Interviewer: An arginine juts from a helix of our target, a ferritin-like domain-containing protein from Gemmatimonadota, and two loops of a nanobody meet at it.

The target is: MTEMKELLKHELGDLLYAERRFLTATRKMSREVEDEMVKDRLERHVKETEGQIERLERAFSAIGEKAKGEKCEAAIGLRDEHDSFKSEENPSKPILEAFDLGSGLRMEHYEIAGYRSAIAIAKVLGEEECVTILRESLAEEEDMANFLEKNAHKVLKRVMQKIEG

The starting nanobody is: QVQLVESGGGLVQAGGSLRLSCAASGIDLIDTDTAWYRQDPGKQRALVARITLIDKIDYDDSVKGRFTISRDNAKNTVHLQMNSLKPEDTAVYYCNAWDFMGDLEYWGQGTQVTVSS

A model of the two together, with the target as the first chain:
Amino acid sequence: MTEMKELLKHELGDLLYAERRFLTATRKMSREVEDEMVKDRLERHVKETEGQIERLERAFSAIGEKAKGEKCEAAIGLRDEHDSFKSEENPSKPILEAFDLGSGLRMEHYEIAGYRSAIAIAKVLGEEECVTILRESLAEEEDMANFLEKNAHKVLKRVMQKIEG
Amino acid sequence: QVQLVESGGGLVQAGGSLRLSCAASGIDLIDTDTAWYRQDPGKQRALVARITLIDKIDYDDSVKGRFTISRDNAKNTVHLQMNSLKPEDTAVYYCNAWDFMGDLEYWGQGTQVTVSS
């Protein structure tokens, strides 16, 4: 690979691959979490992620390419850590909920970094429509990460109460 | 164990209708791209219709306007409504799912559709 446009295409493909997996993970977390505030936000984030997948398809079109996922080992690894924890540690529901907060936060920051990198490449290439599309998705990921960080202590305190009860 | 089971095939006269069903167990079709493929003798399987995990739908041009794909998440099934059938639609139809939760592809055993003139 010797061209920056090929790198941009590759980065969009990596994001598309990751978003499809994170959509399934977010759906699963929304079913596992019992805290209603977090559950409601995760359900909204499912719809946001569906829109982000659509936007990635539009971003490919904006640069004159067909949408194609590129295998993302990091997305696989983040999903596998959740599945391994669940199967190997056999966590109680409250502990799984606490783990899901951390897993969710890791996924959001992985995506934030990915979107920022793709935007930076698109800007250098002058792909302004692609930049505009990706910024909308980045803002949604930043809001979700901020939500998880700001509400972590309250949710973890409720988890502690369930363990003590 | 993942299983895709097709049903609803059979013999029908030209101009008639059939409804194919694909029932899944062991995976959730909401987390998949699910598709119907057809296979003619001696040929490779060809895409007929696909519904993605975000509910985007694609049709082969030859069936557009005549066939409708849908997913019922509560029953974990995908359907292909086949209207205005032609003898050229005669084939074995396969259900296919790419599961994004498990990163694996699955195929059903197929159902025969025969359209007589």

How do they fit together?

Designer: That is the target's Arg27, numbering each chain sequentially, without an antibody scheme. CDR1 and CDR2 both reach it, while CDR3 lies against the target's Arg20, Arg21 and Arg79. Every structure and binding verdict here is computed, not measured. Each mutant is compared with the parent, the best design so far.

Interviewer: What about tryptophan in place of Asp31, in CDR1?

Designer: It is predicted to be very harmful. Asp31 rests on the target's Thr24 and forms a salt bridge with Arg27. The mutant has no reliable pose, perhaps because the ring is too bulky there.

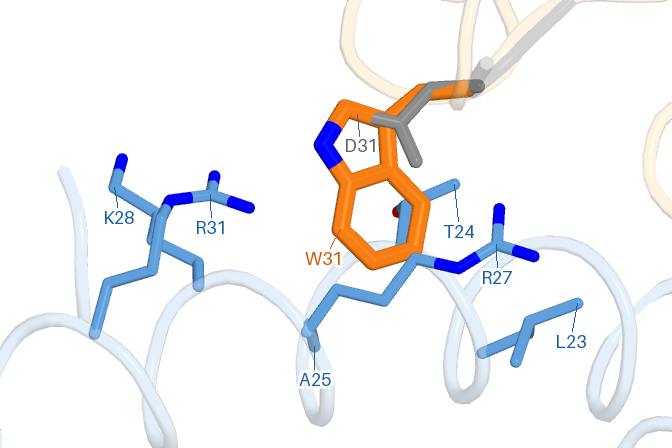
Tryptophan in place of Asp31, overlaid on the parent's pose near target Thr24 and Arg27, with the old side chain gray, the new orange and target residues blue. These views use one predicted model apiece and draw its polar contacts as dashes; the description keeps to bonds found in a majority of the models.

Interviewer: And asparagine in place of Asp31?

Designer: That is predicted to be helpful, and becomes the parent. Asparagine keeps the Thr24 packing and exchanges the Arg27 salt bridge for a hydrogen bond. A compact neutral amide apparently suits this spot better than a charge.

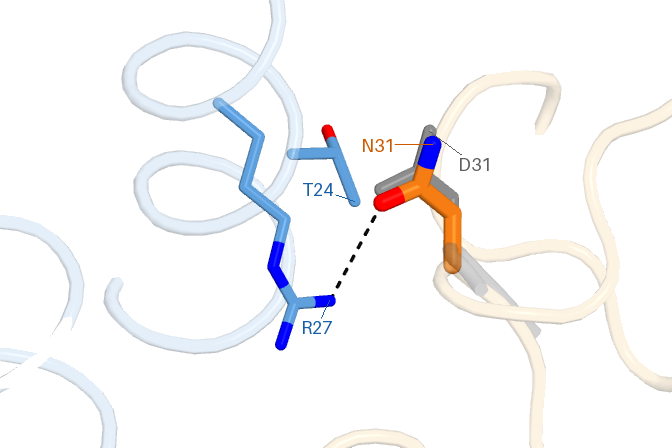
Asparagine in place of Asp31, with target Thr24 and Arg27.

Interviewer: In CDR3, glycine in place of Met101 and tyrosine in place of Gly102?

Designer: The pair is predicted to be helpful and is carried forward. Methionine's packing on target Thr24 and Lys28 goes, but tyrosine lies against Arg79 and hydrogen-bonds to Asp83. The binder's Asp103 gives up its Arg79 salt bridge and picks up target Tyr17. Neither mutation can be credited alone.

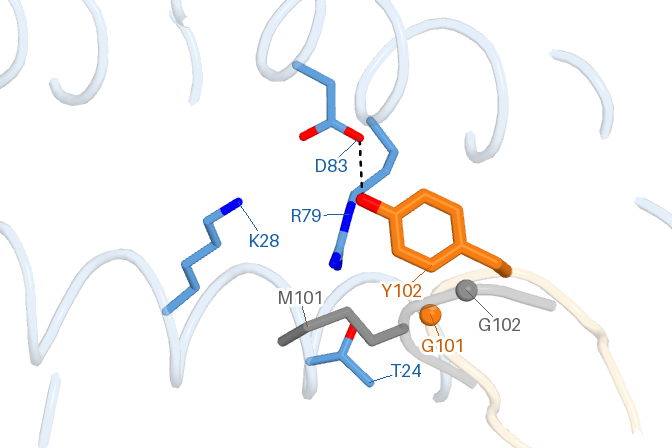
Glycine and tyrosine in place of Met101 and Gly102, with target Thr24, Lys28, Arg79 and Asp83.

Interviewer: Tyrosine in place of Trp98, with leucine in place of Phe100?

Designer: Predicted to be helpful, so this is the new parent. Position 98 only grazes target Arg21 either way. Leucine still packs on Arg20 and Arg21, while its backbone hydrogen bond moves from Arg21 to Arg79. Some contacts elsewhere go, but the binder's Asp33 gains a salt bridge to Arg20, and Asp103 regains Arg79. The smaller side chain may make room for these pairings.

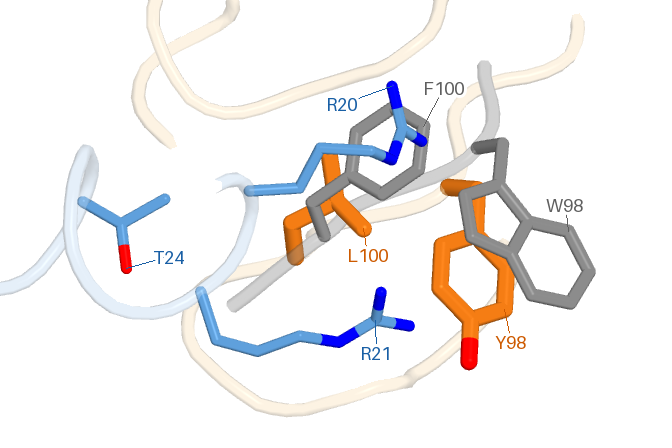
Tyrosine and leucine in place of Trp98 and Phe100, with target Arg20, Arg21 and Thr24.

Interviewer: In CDR1, serine in place of Asn31 and tryptophan in place of Asp33?

Designer: Together they are predicted to be severely harmful. No dependable pose emerges. Tryptophan cannot reproduce the salt bridge to target Arg20, and serine offers Thr24 less surface, so either could be responsible.

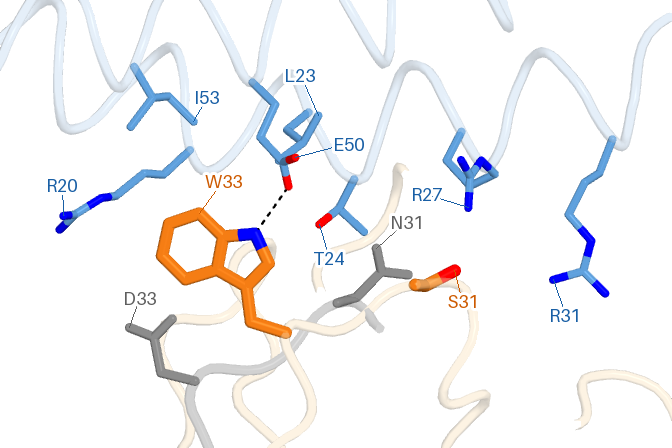
Serine and tryptophan in place of Asn31 and Asp33, with target Arg20, Thr24 and Arg27.

Interviewer: Glutamate in place of Asp28, serine in place of Thr34, isoleucine in place of Leu53 and glutamine in place of Tyr102?

Designer: This set is predicted to be helpful, and all are kept. The longer Glu28 forms a salt bridge with target Arg31, which aspartate only brushes. Gln102 hydrogen-bonds to Asp83, where the parent's tyrosine just packs. In CDR2, isoleucine stays on target Leu23 but loses a backbone bond to Arg27, and position 34 has no lasting target contact. The new polar pairings plausibly explain the gain.

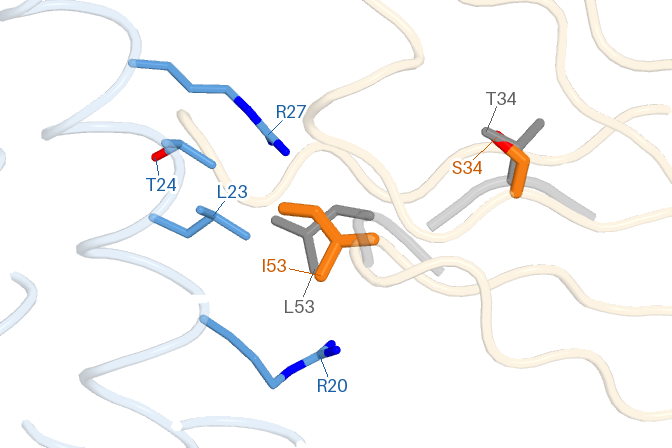
Isoleucine and serine in place of Leu53 and Thr34, with target Arg20, Leu23 and Arg27.

Interviewer: Phenylalanine in place of Ile54, in CDR2?

Designer: Strongly harmful is the prediction. Ile54 nestles against the target's Glu50, Ile53 and Glu54, whereas the mutant cannot be placed with confidence. A broad, rigid ring probably fits that patch poorly.

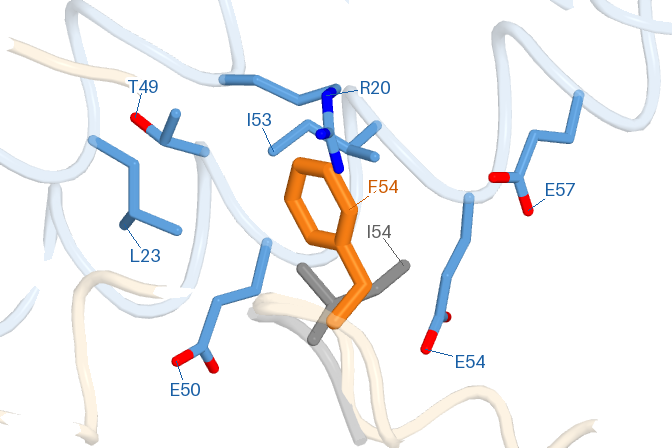
Phenylalanine in place of Ile54, overlaid on the parent's pose near target Glu50, Ile53 and Glu54.

Interviewer: Glutamine in place of Asn31, valine in place of Ile54, tryptophan in place of Leu100 and glutamine in place of Gly101?

Designer: The combination is predicted to be very harmful. Both glutamines add contact with target Thr24, and tryptophan reaches Tyr17. However, valine falls short of target Glu54, and the binder's Asp33 loses Arg20. Extra contacts need not mean a better design.

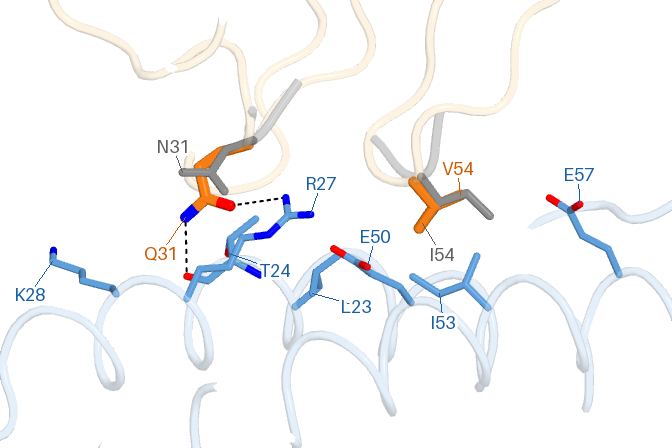
Glutamine and valine in place of Asn31 and Ile54, with target Thr24, Arg27, Glu50 and Ile53.

Interviewer: Threonine in place of Asn31, serine in place of Ile53, methionine in place of Tyr98 and alanine in place of Gly101?

Designer: This mutant is predicted to be highly harmful, and has no credible pose. Serine removes a hydrophobic partner for target Leu23, and threonine lacks the amide that bonds to Arg27. Both are suspects, but neither is isolated.

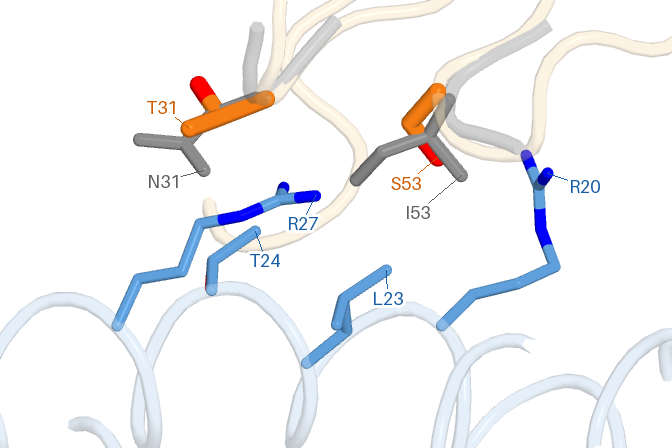
Threonine and serine in place of Asn31 and Ile53, overlaid on the parent's pose near target Leu23, Thr24 and Arg27.

Interviewer: Glutamine in place of Leu100, and leucine in place of Asp103?

Designer: They are predicted to be very harmful. The pose becomes uncertain. Leucine cannot replace the salt bridges to target Arg21 and Arg79, and glutamine may pack less well along Arg20.

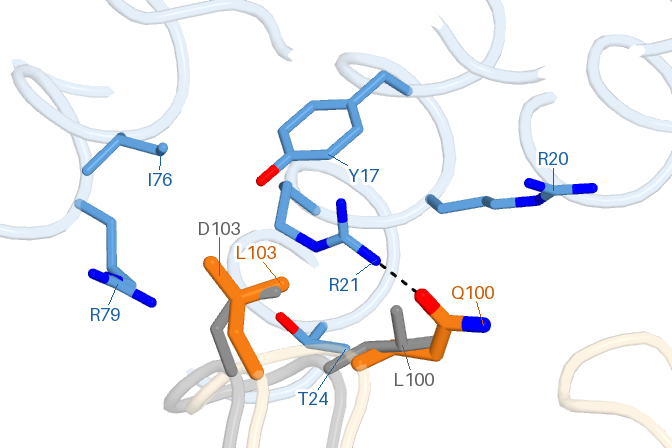
Glutamine and leucine in place of Leu100 and Asp103, with target Arg20, Arg21 and Arg79.

Interviewer: Glutamate in place of Ile30, in CDR1?

Designer: It is predicted to be harmless, though no gain, so the parent stays. The backbone bond to target Arg27 survives. Packing on Arg27 gives way to a salt bridge with Arg31, apparently an even trade.

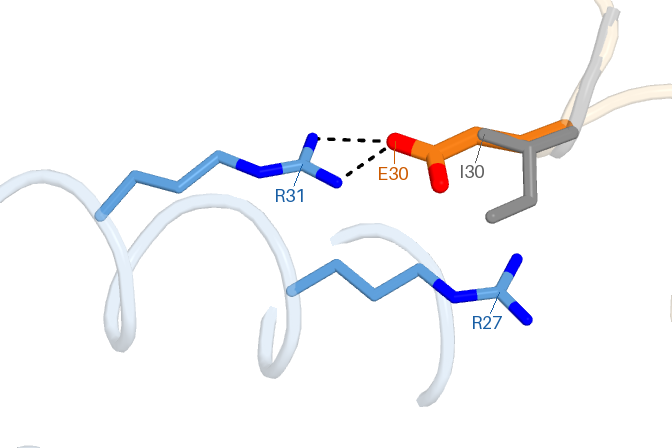
Glutamate in place of Ile30, with target Arg27 and Arg31.

Interviewer: Alanine in place of Glu28, aspartate in place of Asn31, serine in place of Asp33 and isoleucine in place of Leu100?

Designer: These are predicted to be badly harmful. No trustworthy pose remains. The acids that pair with target Arg31 and Arg20 are gone, and position 31 reverts to the less favored aspartate, so several losses may compound.

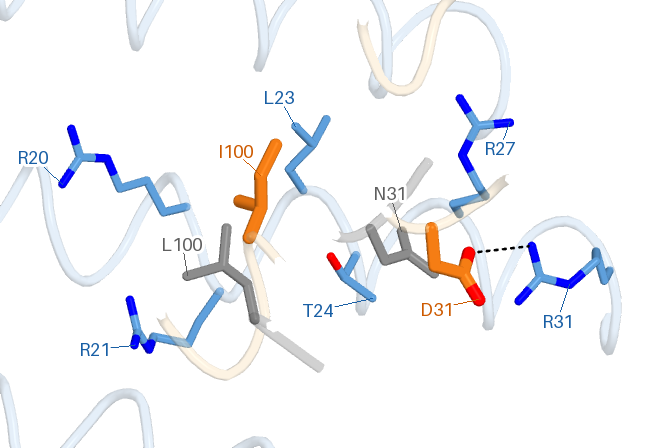
Aspartate and isoleucine in place of Asn31 and Leu100, with target Arg20, Thr24 and Arg27.

Interviewer: Leucine in place of Asn31, with phenylalanine in place of Leu100?

Designer: The pair is predicted to be strongly harmful. Leucine packs on target Thr24 and Arg27, but its side chain cannot hydrogen-bond. Phenylalanine adds packing on Arg21, and the binder's Tyr98 bonds to that arginine, yet Asp33 again loses its Arg20 salt bridge.

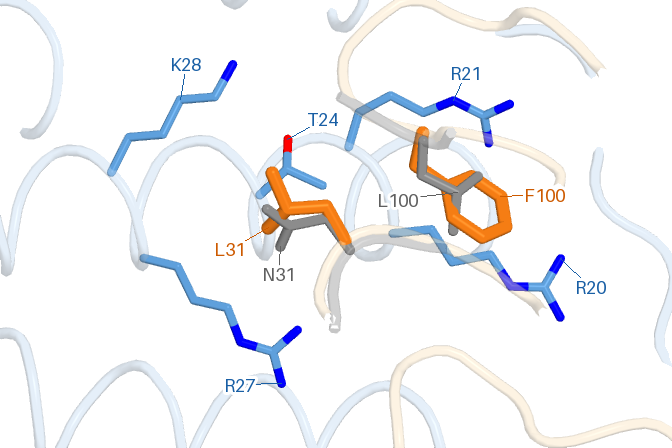
Leucine and phenylalanine in place of Asn31 and Leu100, with target Arg20, Arg21, Thr24 and Arg27.

Interviewer: Serine in place of Gly101?

Designer: Predicted to be neutral, leaving the parent as it is. Serine keeps the backbone bond to target Arg79 and adds packing on Thr24, with no clear benefit.

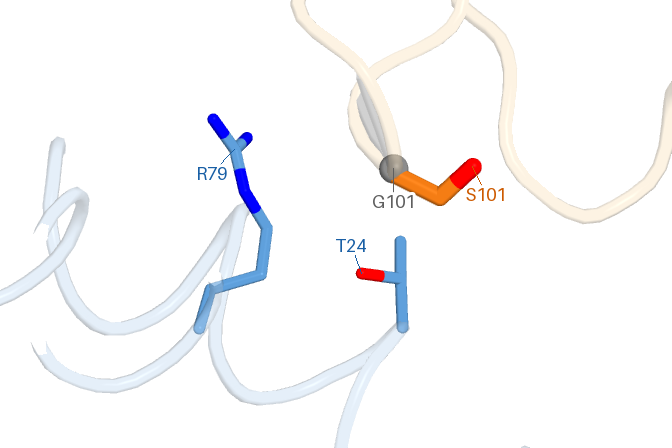
Serine in place of Gly101, with target Thr24 and Arg79.

Interviewer: Glutamate in place of Asp103?

Designer: That mutation is predicted to be harmful. Both salt bridges, to target Arg21 and Arg79, persist, with added packing on Arg79, so the contacts don't explain it. Holding a longer, more flexible side chain still may cost more.

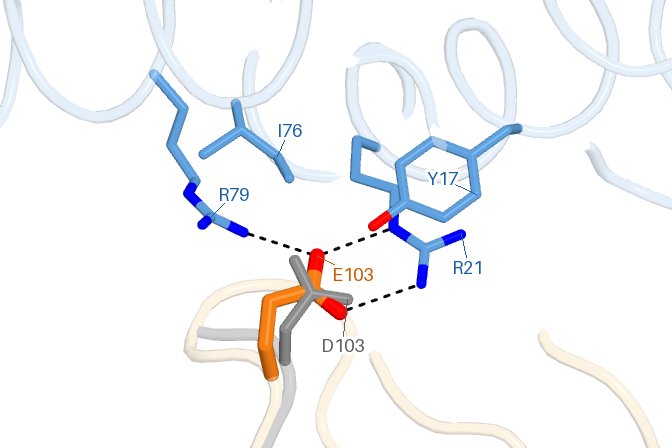
Glutamate in place of Asp103, with target Arg21 and Arg79.

Interviewer: Aspartate in place of Glu28, leucine in place of Ile53, phenylalanine in place of Tyr98 and glutamate in place of Asp103?

Designer: The group is predicted to be very harmful, more so than Glu103 alone. Leucine gains contact with target Arg20 and Arg27, and position 98 still hardly meets Arg21. The shorter Asp28 loses the Arg31 salt bridge, a plausible source of the extra cost.

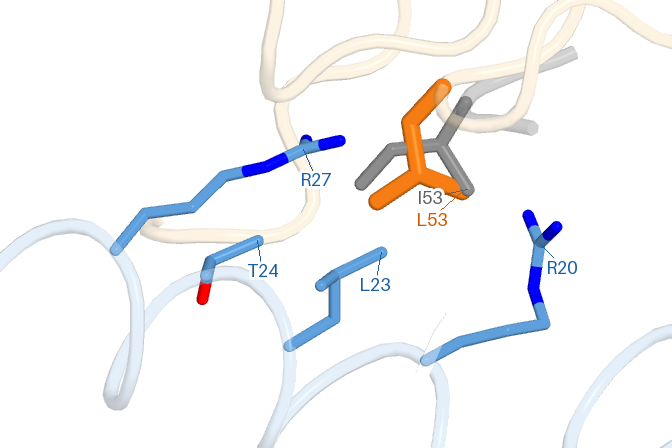
Leucine in place of Ile53, with target Arg20, Leu23 and Arg27.

Interviewer: Tryptophan in place of Leu100, by itself?

Designer: It is predicted to be severely harmful. The ring spreads over target Tyr17, Arg20 and Arg21, but the binder's Asp33 loses Arg20 and Asp103 loses Arg79. The Asp33 bridge is missing with every aromatic residue modelled at position 100, which suggests that rings disturb Arg20.

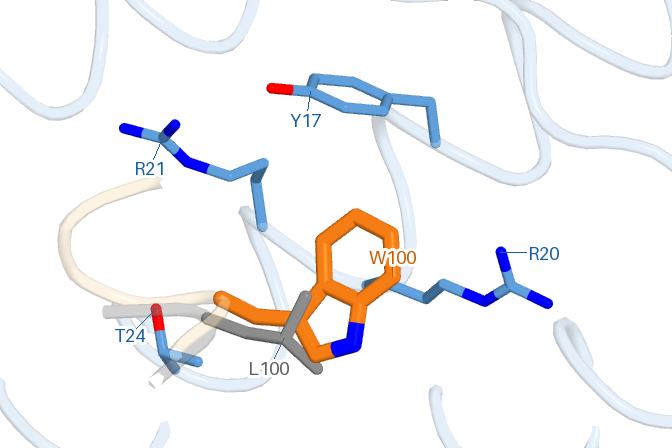
Tryptophan in place of Leu100, with target Tyr17, Arg20 and Arg21.

Interviewer: Which design comes out best?

Designer: The parent that introduces Glu28, Ser34, Ile53 and Gln102, keeping Asn31, Tyr98, Leu100 and Gly101. It is predicted to bind far better than the start, with a confidently modelled interface.

Its sequence is: QVQLVESGGGLVQAGGSLRLSCAASGIELINTDSAWYRQDPGKQRALVARITIIDKIDYDDSVKGRFTISRDNAKNTVHLQMNSLKPEDTAVYYCNAYDLGQDLEYWGQGTQVTVSS

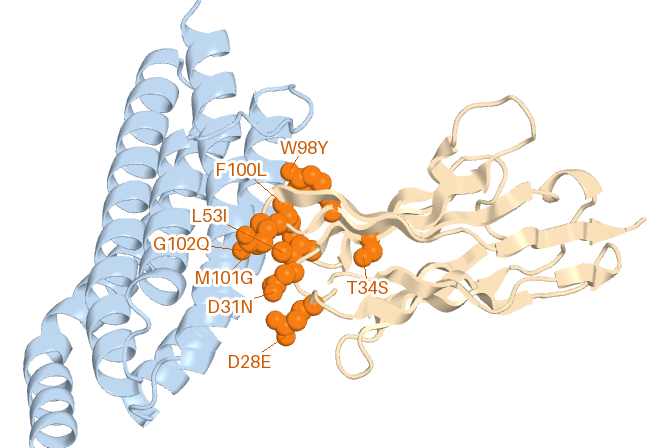
The final complex, with the target pale blue, the binder pale orange and side chains differing from the start as orange spheres.

Interviewer: So what does this target want from a binder?

Designer: The predictions favor acids of the right length facing its arginines: Glu28 for Arg31, Asp33 for Arg20, and Asp103 for Arg21 and Arg79. The binder's Lys56 pairs with target Glu57. Neutral amides suit position 31, where asparagine meets Thr24 and Arg27, and position 102, where glutamine meets Asp83.

They also favor medium aliphatic side chains: isoleucine at 53 on target Leu23, isoleucine at 54 on target Glu50, Ile53 and Glu54, and leucine at 100 on Arg20. Positions 30 and 101 hydrogen-bond through their backbones and tolerate glutamate and serine, respectively. They disfavor bulky rings at 31, 54 and 100, a longer acid at 103, and extra packing that comes at the expense of the salt bridges.